# A nanobody against the sulfur carrier protein ThiS

The target is ThiS from a Nitrospinota bacterium: MKIMVNGEKKMIADGATIKKMLGEIFKSETGHMAVAVNLNFVPRSEYEAFALKEGDDVEVVSPQAGG

The starting nanobody, numbered sequentially: QVQLVESGGGLVQAGGSLRLSCTASGYTDNIMVTAWYRQAPGKERELVAAIVLGTRAYYADSVKGRFTISRDNTKNTVSLQMDSLKPEDTAVYYCNADVPNYPTDGAFEFWGQGTQVTVSS

A model of the two together, with the target as the first chain:
């Protein structure tokens, strides 16, 4: 299925959860990311159970490398 | 360890305003997300607003346009300005913080004890 992640189209497995999406797209440091879906913040405790849908607009925020 | 202290709750008439504050103390350098949740009697706890890295704010649909979350960048204080309050906003409001557990891939979650907001008709 197709979703938007930070403004870019991504193809992920149908029915993928936020946790699975983070592992597929970001590979590492997934536990340090904050996620909103369709402008709604999703708490970390929900990542494993939150199923993404076709066309979801996902924002992923991570700490920037600062130094 | 991180301690969170809420303040600003109270009794207010419908249409009124309250400002809640959540002050973090202890090891606060890496707080990534600060959020306000609420729980009304007989209901499940629900997310109200979140601020990520002190800059990006998100709101539950039920409060959008009425509530504003913000962070004081020098005090580790996150505030929830609640305007146009309704009886259905009556709940215990909890502050929550999410802190990465470096060097692991995990995170710690911290909760305040809650502050009561009561909106009378």
């Amino acid at each position: 299925m197709k979703i938007m992640v930070n403004g870019e189209k991504k193809m992920i497995a149908d029915g993928a959860t936020i946790k699975k999406m983070l592992g597929e797209i970001f590979k590492s440091e997934t536990g340090h990311m904050a996620v909103a879906v369709n402008l709604n913040f999703v708490p970390r405790s929900e990542y494993e159970a939150f199923a993404l849908k076709e066309g979801d607009d996902v924002e992923v925020v991570s700490p920037q490398a600062g130094g | 360890q991180v301690q969170l202290v809420e303040s600003g709750g109270g009794l207010v008439q419908a249409g009124g305003s309250l400002r809640l504050s959540c002050t973090a103390s202890g090891y606060t350098d890496n707080i990534m997300v600060t959020a306000w949740y609420r729980q009304a009697p007989g209901k499940e706890r629900e997310l109200v607003a979140a601020i990520v890295l002190g800059t990006r704010a998100y709101y539950a649909d039920s409060v959008k346009g009425r509530f504003t979350i913000s962070r004081d960048n020098t005090k580790n204080t996150v505030s929830l300005q609640m305007d146009s309050l309704k009886p259905e906003d009556t709940a215990v409001y909890y502050c929550n913080a999410d802190v990465p557990n470096y060097p692991t891939d995990g995170a710690f979650e911290f909760w305040g004890q809650g502050t009561q907001v009561t909106v009378s008709s």

Every structure and binding effect here is computed, and however believable, none has been measured.

## CDR2 and CDR3

Problem: The starting nanobody is our template, the design to beat. Its Y58 touches target A36 and F41 and hydrogen-bonds to E59, D98 salt-bridges to target R44, and G106 grazes target G31 and H32. What do the mutations Y58F, D98E and G106T do?

Solution: Computed binding holds level, and the template stays. F58 loses the hydrogen bond but reaches target V61, while E98 and T106 only brush R44. Gains and losses may cancel.

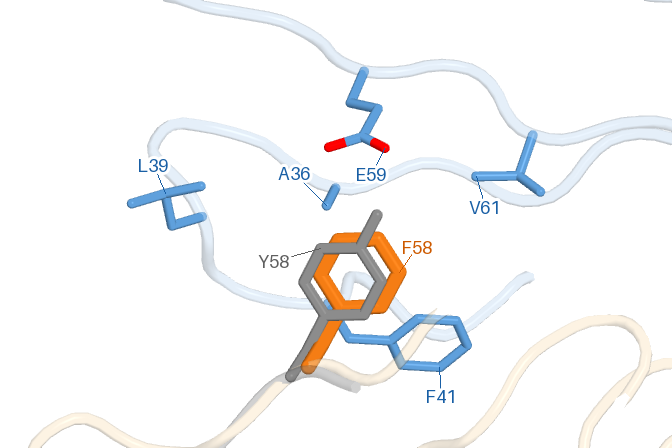
Y58F beside target A36, F41, E59 and V61, with the old side chain gray, the new orange and the target blue. The close-ups each come from a single predicted structure, whose polar contacts are dashed; some don't hold up in repeat predictions, and the text doesn't count them.

Problem: Binder A50 rests on target F41, D98 pairs with R44, and D105 skims G31 and H32. What follows from A50M, D98E and D105L?

Solution: Computed binding goes down sharply, and no reliable pose emerges. Methionine may be too large beside F41, though any of the mutations could contribute.

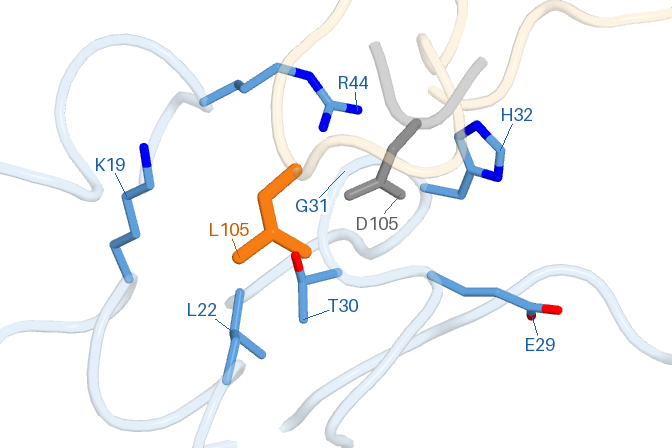
D105L, overlaid on the template's pose, near target E29 to H32.

Problem: Binder G106 grazes target G31 and H32, A107 touches R44, and F108 has no steady partner. How does a candidate with G106T, A107V and F108T fare?

Solution: Computed binding goes up, making this the template. T106 forms a backbone hydrogen bond to target H32, V107 touches both H32 and R44, and T108 stays free. Binder D105 now engages target E29, T30 and G31. Together, the mutations probably seat CDR3 more snugly.

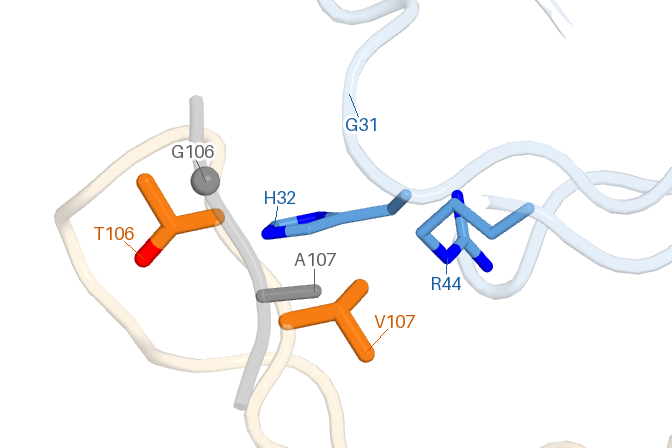
A107V and G106T with target G31, H32 and R44.

Problem: Binder A50 meets target F41, Y102 meets H32, and D105 touches E29 while hydrogen-bonding to the backbone of T30 and G31. What about A50V, Y102F and D105G?

Solution: Down goes computed binding, by a wide margin. V50 and F102 keep their partners, with F102 adding target P63, but G105 scarcely reaches G31. Losing the aspartate's hydrogen bonds is a plausible cause.

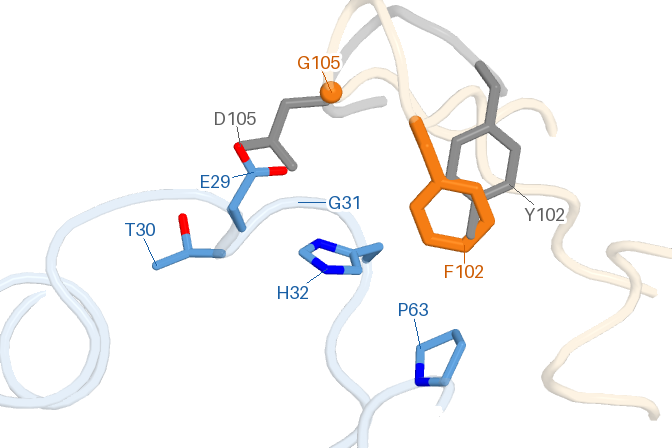
Y102F and D105G with target E29 to H32 and P63.

Problem: With the same contacts at binder A50 and D105, what happens with A50R and D105N?

Solution: Computed binding falls steeply, leaving no trustworthy pose. A long, charged arginine likely fits poorly against target F41, and asparagine's effect cannot be separated from it.

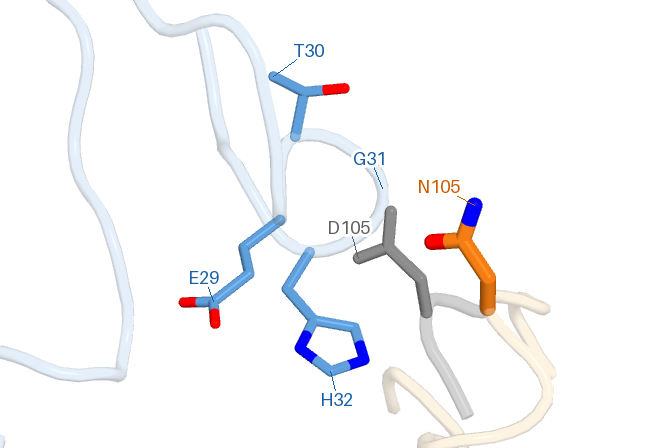
D105N, overlaid on the template's pose, beside target E29 to H32.

## CDR3 and CDR1 around target H32

Problem: Binder D105 holds target E29 to G31, and T106 has its backbone bond to H32. Where do D105P and T106G lead?

Solution: Computed binding goes down. G106 keeps the backbone bond, but P105 merely brushes H32, and binder M32 loses target A34, V61 and S62. Again the missing aspartate may matter.

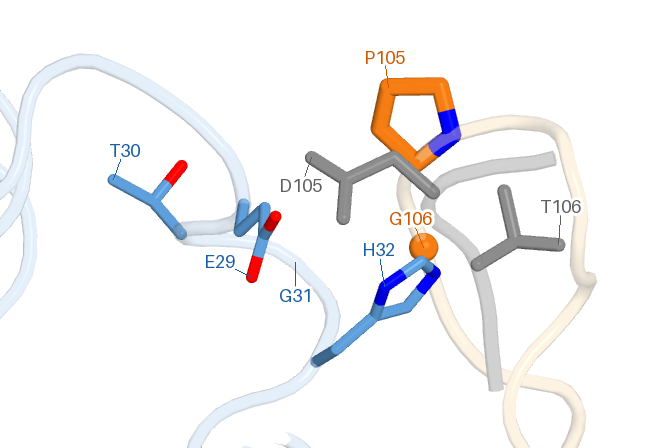
D105P and T106G near target E29 to H32.

Problem: Binder M32 lies against target A34, V61, S62 and P63, D98 pairs with R44, and P100 touches H32 and P63. What comes of M32F, D98E and P100A?

Solution: Computed binding is essentially unchanged, so the template stands. F32 settles on target H32, M33 and P63, E98 preserves the salt bridge, and A100 retains only H32. Binder Y37 gains target P43, perhaps offsetting the losses.

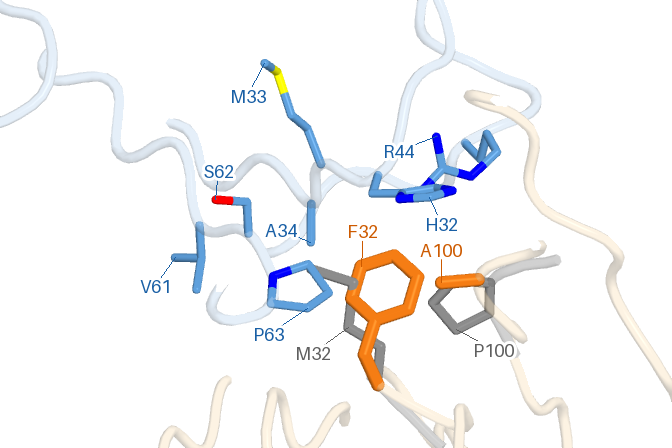
M32F and P100A among target H32 to A34 and V61 to P63.

Problem: Binder T104 and T106 both make backbone hydrogen bonds to target H32. What is the effect of T104P and T106I?

Solution: The candidate's computed binding goes far down. Neither new residue holds a steady contact. Proline lacks a backbone NH and restricts the chain, so it may reshape the loop, as might the bulkier isoleucine.

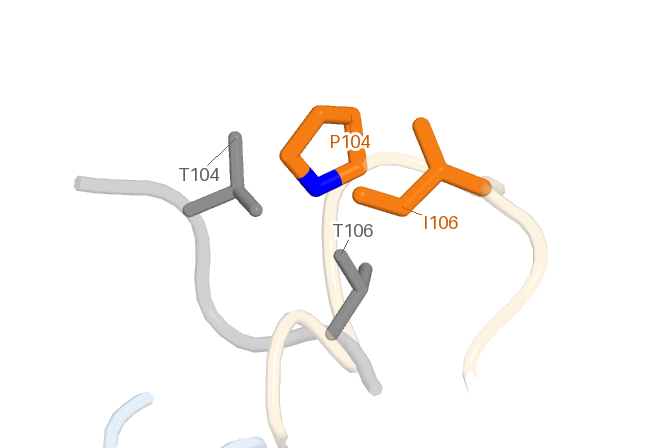
T104P and T106I, with the old binder overlaid on the new pose and no target residue near enough to draw.

Problem: Binder P100, Y102 and V107 all touch target H32, with P100 also on P63 and V107 on R44. How about P100V, Y102G and V107G?

Solution: Computed binding drops. V100 keeps only H32, the glycines make glancing contacts, and binder N101 and T104 lose their backbone bonds to H32. Less bulk and more flexibility probably loosen the loop.

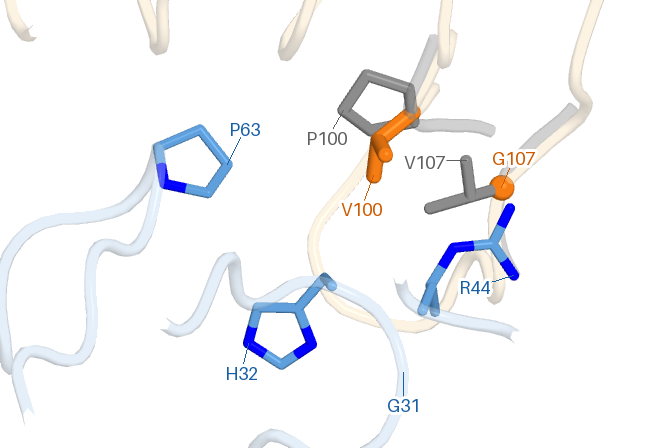
P100V and V107G with target G31, H32, R44 and P63.

Problem: Binder T104 bonds through backbone to target H32, and D105 holds E29 to G31. What do T104K and D105Q bring?

Solution: They send computed binding well down. K104 has no steady partner, and Q105 keeps E29 but hydrogen-bonds to H32 instead of T30 and G31. Binder N101 and T106 lose their H32 bonds too, suggesting that these bonds depend on one loop shape.

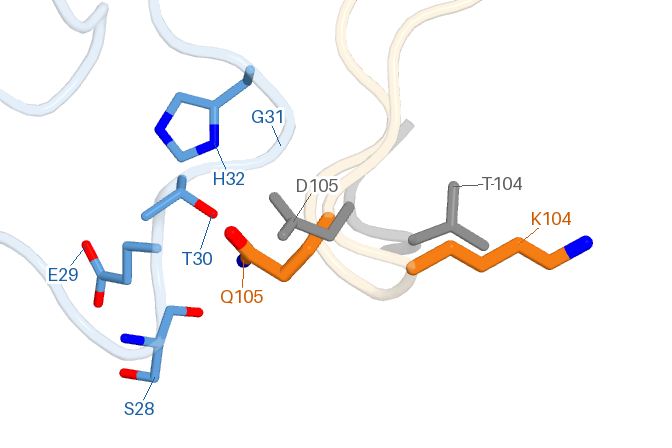
D105Q and T104K beside target S28 to H32.

## The surface around target F41 and V61

Problem: Binder L53 touches target V61, while Y58 covers A36 and F41 and hydrogen-bonds to E59. What results from L53S and Y58S?

Solution: Computed binding plunges, and the pose becomes uncertain. Small, polar serines presumably leave this hydrophobic patch uncovered.

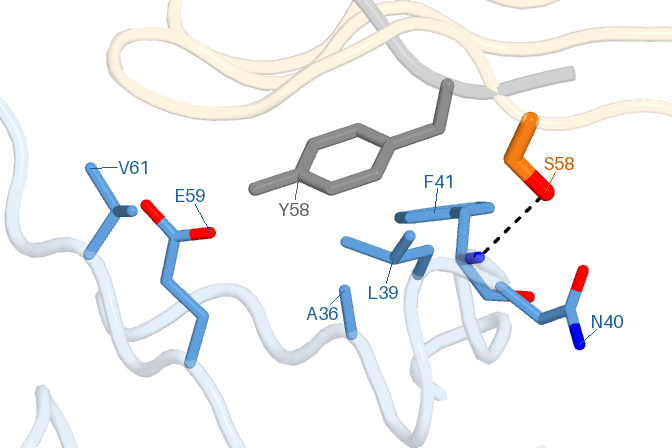
Y58S near target A36, F41, E59 and V61.

Problem: Binder V33 touches target F41, Y58 covers A36 and F41, and D105 holds E29 to G31. What should we expect from V33D, Y58W and D105S?

Solution: There is a large fall in computed binding, with no dependable pose. Burying a charge against F41 is likely costly, though the other mutations may share the blame.

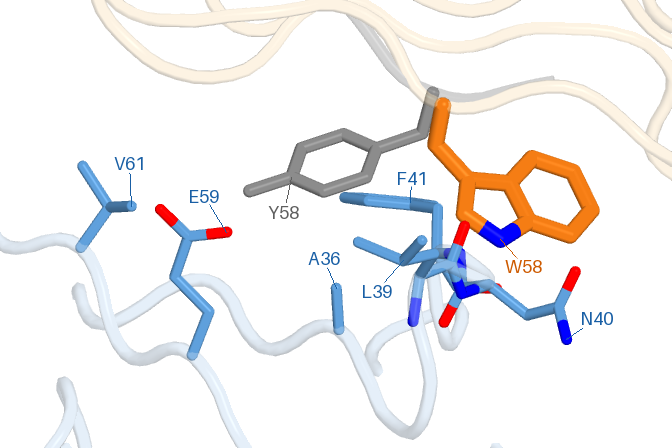
Y58W, overlaid on the template's pose, near target A36, F41 and E59.

Problem: Binder A50 and Y58 both contact target F41. How do A50L and Y58G play out?

Solution: Computed binding goes down heavily, and the model cannot place the nanobody with confidence. Leucine may crowd F41, while glycine removes the ring that covered it.

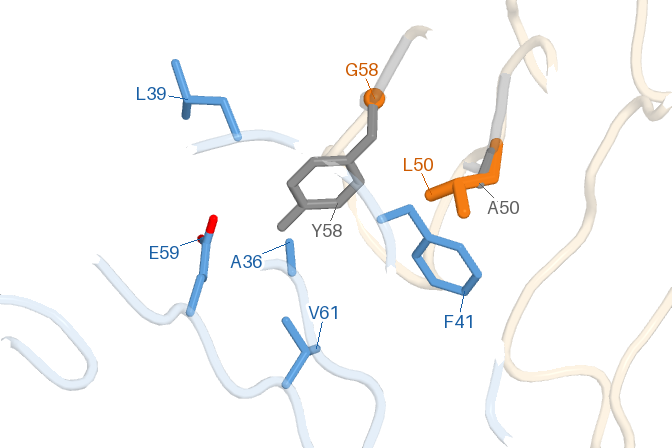
Y58G and A50L, overlaid on the template's pose, around target A36 and F41.

Problem: Binder M32 lies on target A34 and V61 to P63, T55 has no steady partner, and Y58 meets A36, F41 and E59. What about M32F, T55V and Y58F?

Solution: Up goes computed binding, and this candidate becomes the template. F32 keeps methionine's partners, V55 remains free, and F58 gives up the hydrogen bond while adding target L39. Better hydrophobic packing is plausible, but each phenylalanine also appeared in a neutral candidate, so neither earns sole credit.

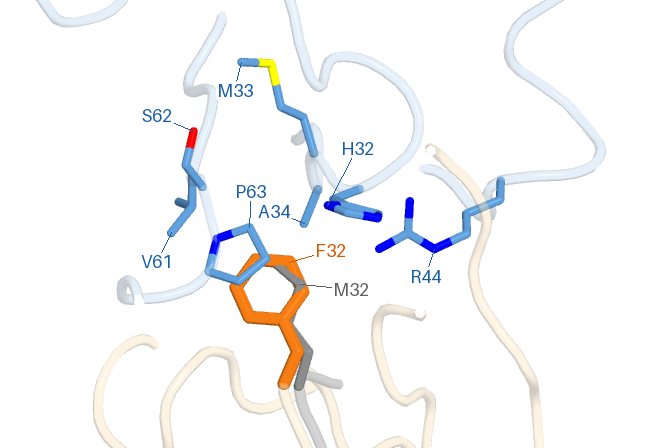
M32F with target A34, V61, S62 and P63.

## From target L39 across to H32

Problem: Binder Y59 skims target L39 and N40, and D98 pairs with R44. What do Y59E and D98E do?

Solution: Computed binding goes up, and both mutations join the template. Binder E59 still only skims its neighbours, E98 keeps the salt bridge, and binder L47 gains target P43. These small shifts do not clearly explain the rise.

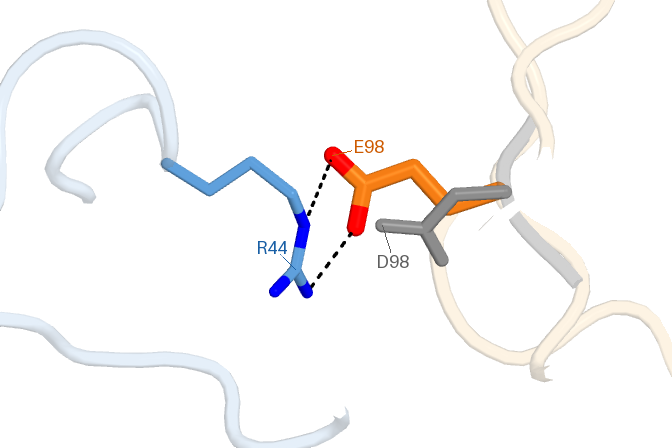
D98E beside target R44.

Problem: Binder L53 touches target V61, binder E59 grazes L39 and N40, and P100 meets H32 and P63. What follows from L53I, E59D and P100T?

Solution: Computed binding sinks a long way. I53 loses V61, D59 only brushes N40, and T100 retains just P63. Binder N101, Y102 and T104 also let go of target H32, perhaps because proline was bracing the loop.

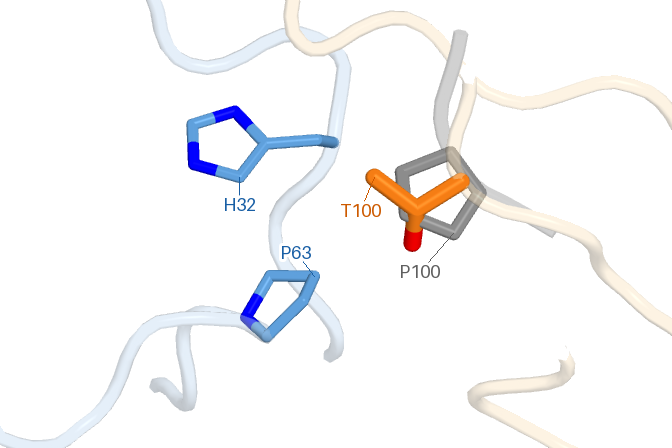
P100T with target H32 and P63.

Problem: Binder F58 covers target A36, L39 and F41, Y102 touches H32 and Q64, and T106 bonds through backbone to H32. How do F58W, Y102D and T106V fare?

Solution: Computed binding goes sharply down. W58 adds target E59 and V61, and D102 hydrogen-bonds to H32, but V106 loses contact and binder N101 loses its H32 bond. Disruption of CDR3 may outweigh the broader ring contact.

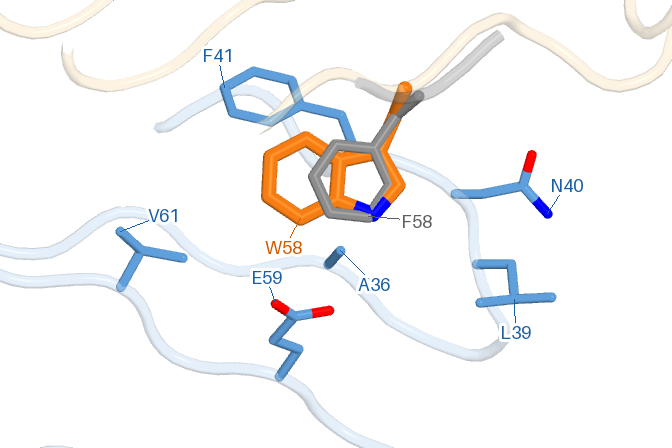
F58W among target A36, L39, F41, E59 and V61.

## The whole interface

The best design is the template completed by Y59E and D98E, which also carries M32F, T55V, Y58F, G106T, A107V and F108T. Its computed binding is far above the start, and its modelled interface is confident.

Its sequence is: QVQLVESGGGLVQAGGSLRLSCTASGYTDNIFVTAWYRQAPGKERELVAAIVLGVRAFEADSVKGRFTISRDNTKNTVSLQMDSLKPEDTAVYYCNAEVPNYPTDTVTEFWGQGTQVTVSS

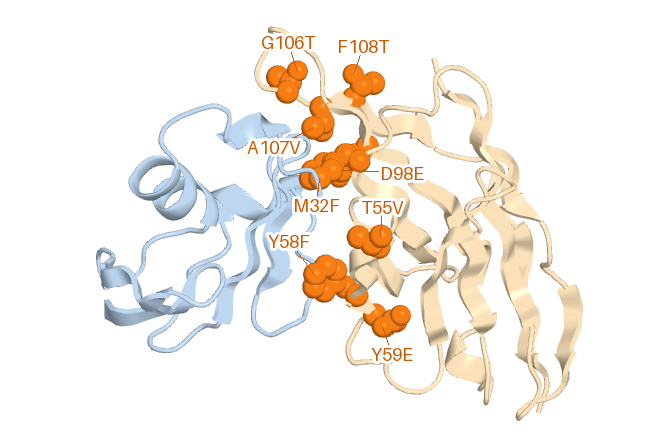
The final complex, with the target pale blue, the binder pale orange and side chains that differ from the start as orange spheres.

The predictions favor hydrophobic cover for target F41, V61 and their neighbours: binder V33, L47, V52 and L53, a small A50, and phenylalanines at 32 and 58. They also favor complementary charges, with binder R56 facing target E59 and an acidic residue at 98 facing target R44.

Around target H32, they favor a CDR3 that keeps its backbone bonds from N101, T104 and T106, supported by P100, Y102 and V107, with D105 bonding to the backbone of target T30 and G31.

The patterns to avoid are enlarging binder A50, replacing D105 or T104, stripping the ring from 58, and putting charge against target F41. Each lowered computed binding, though always alongside other mutations, so each remains an inference.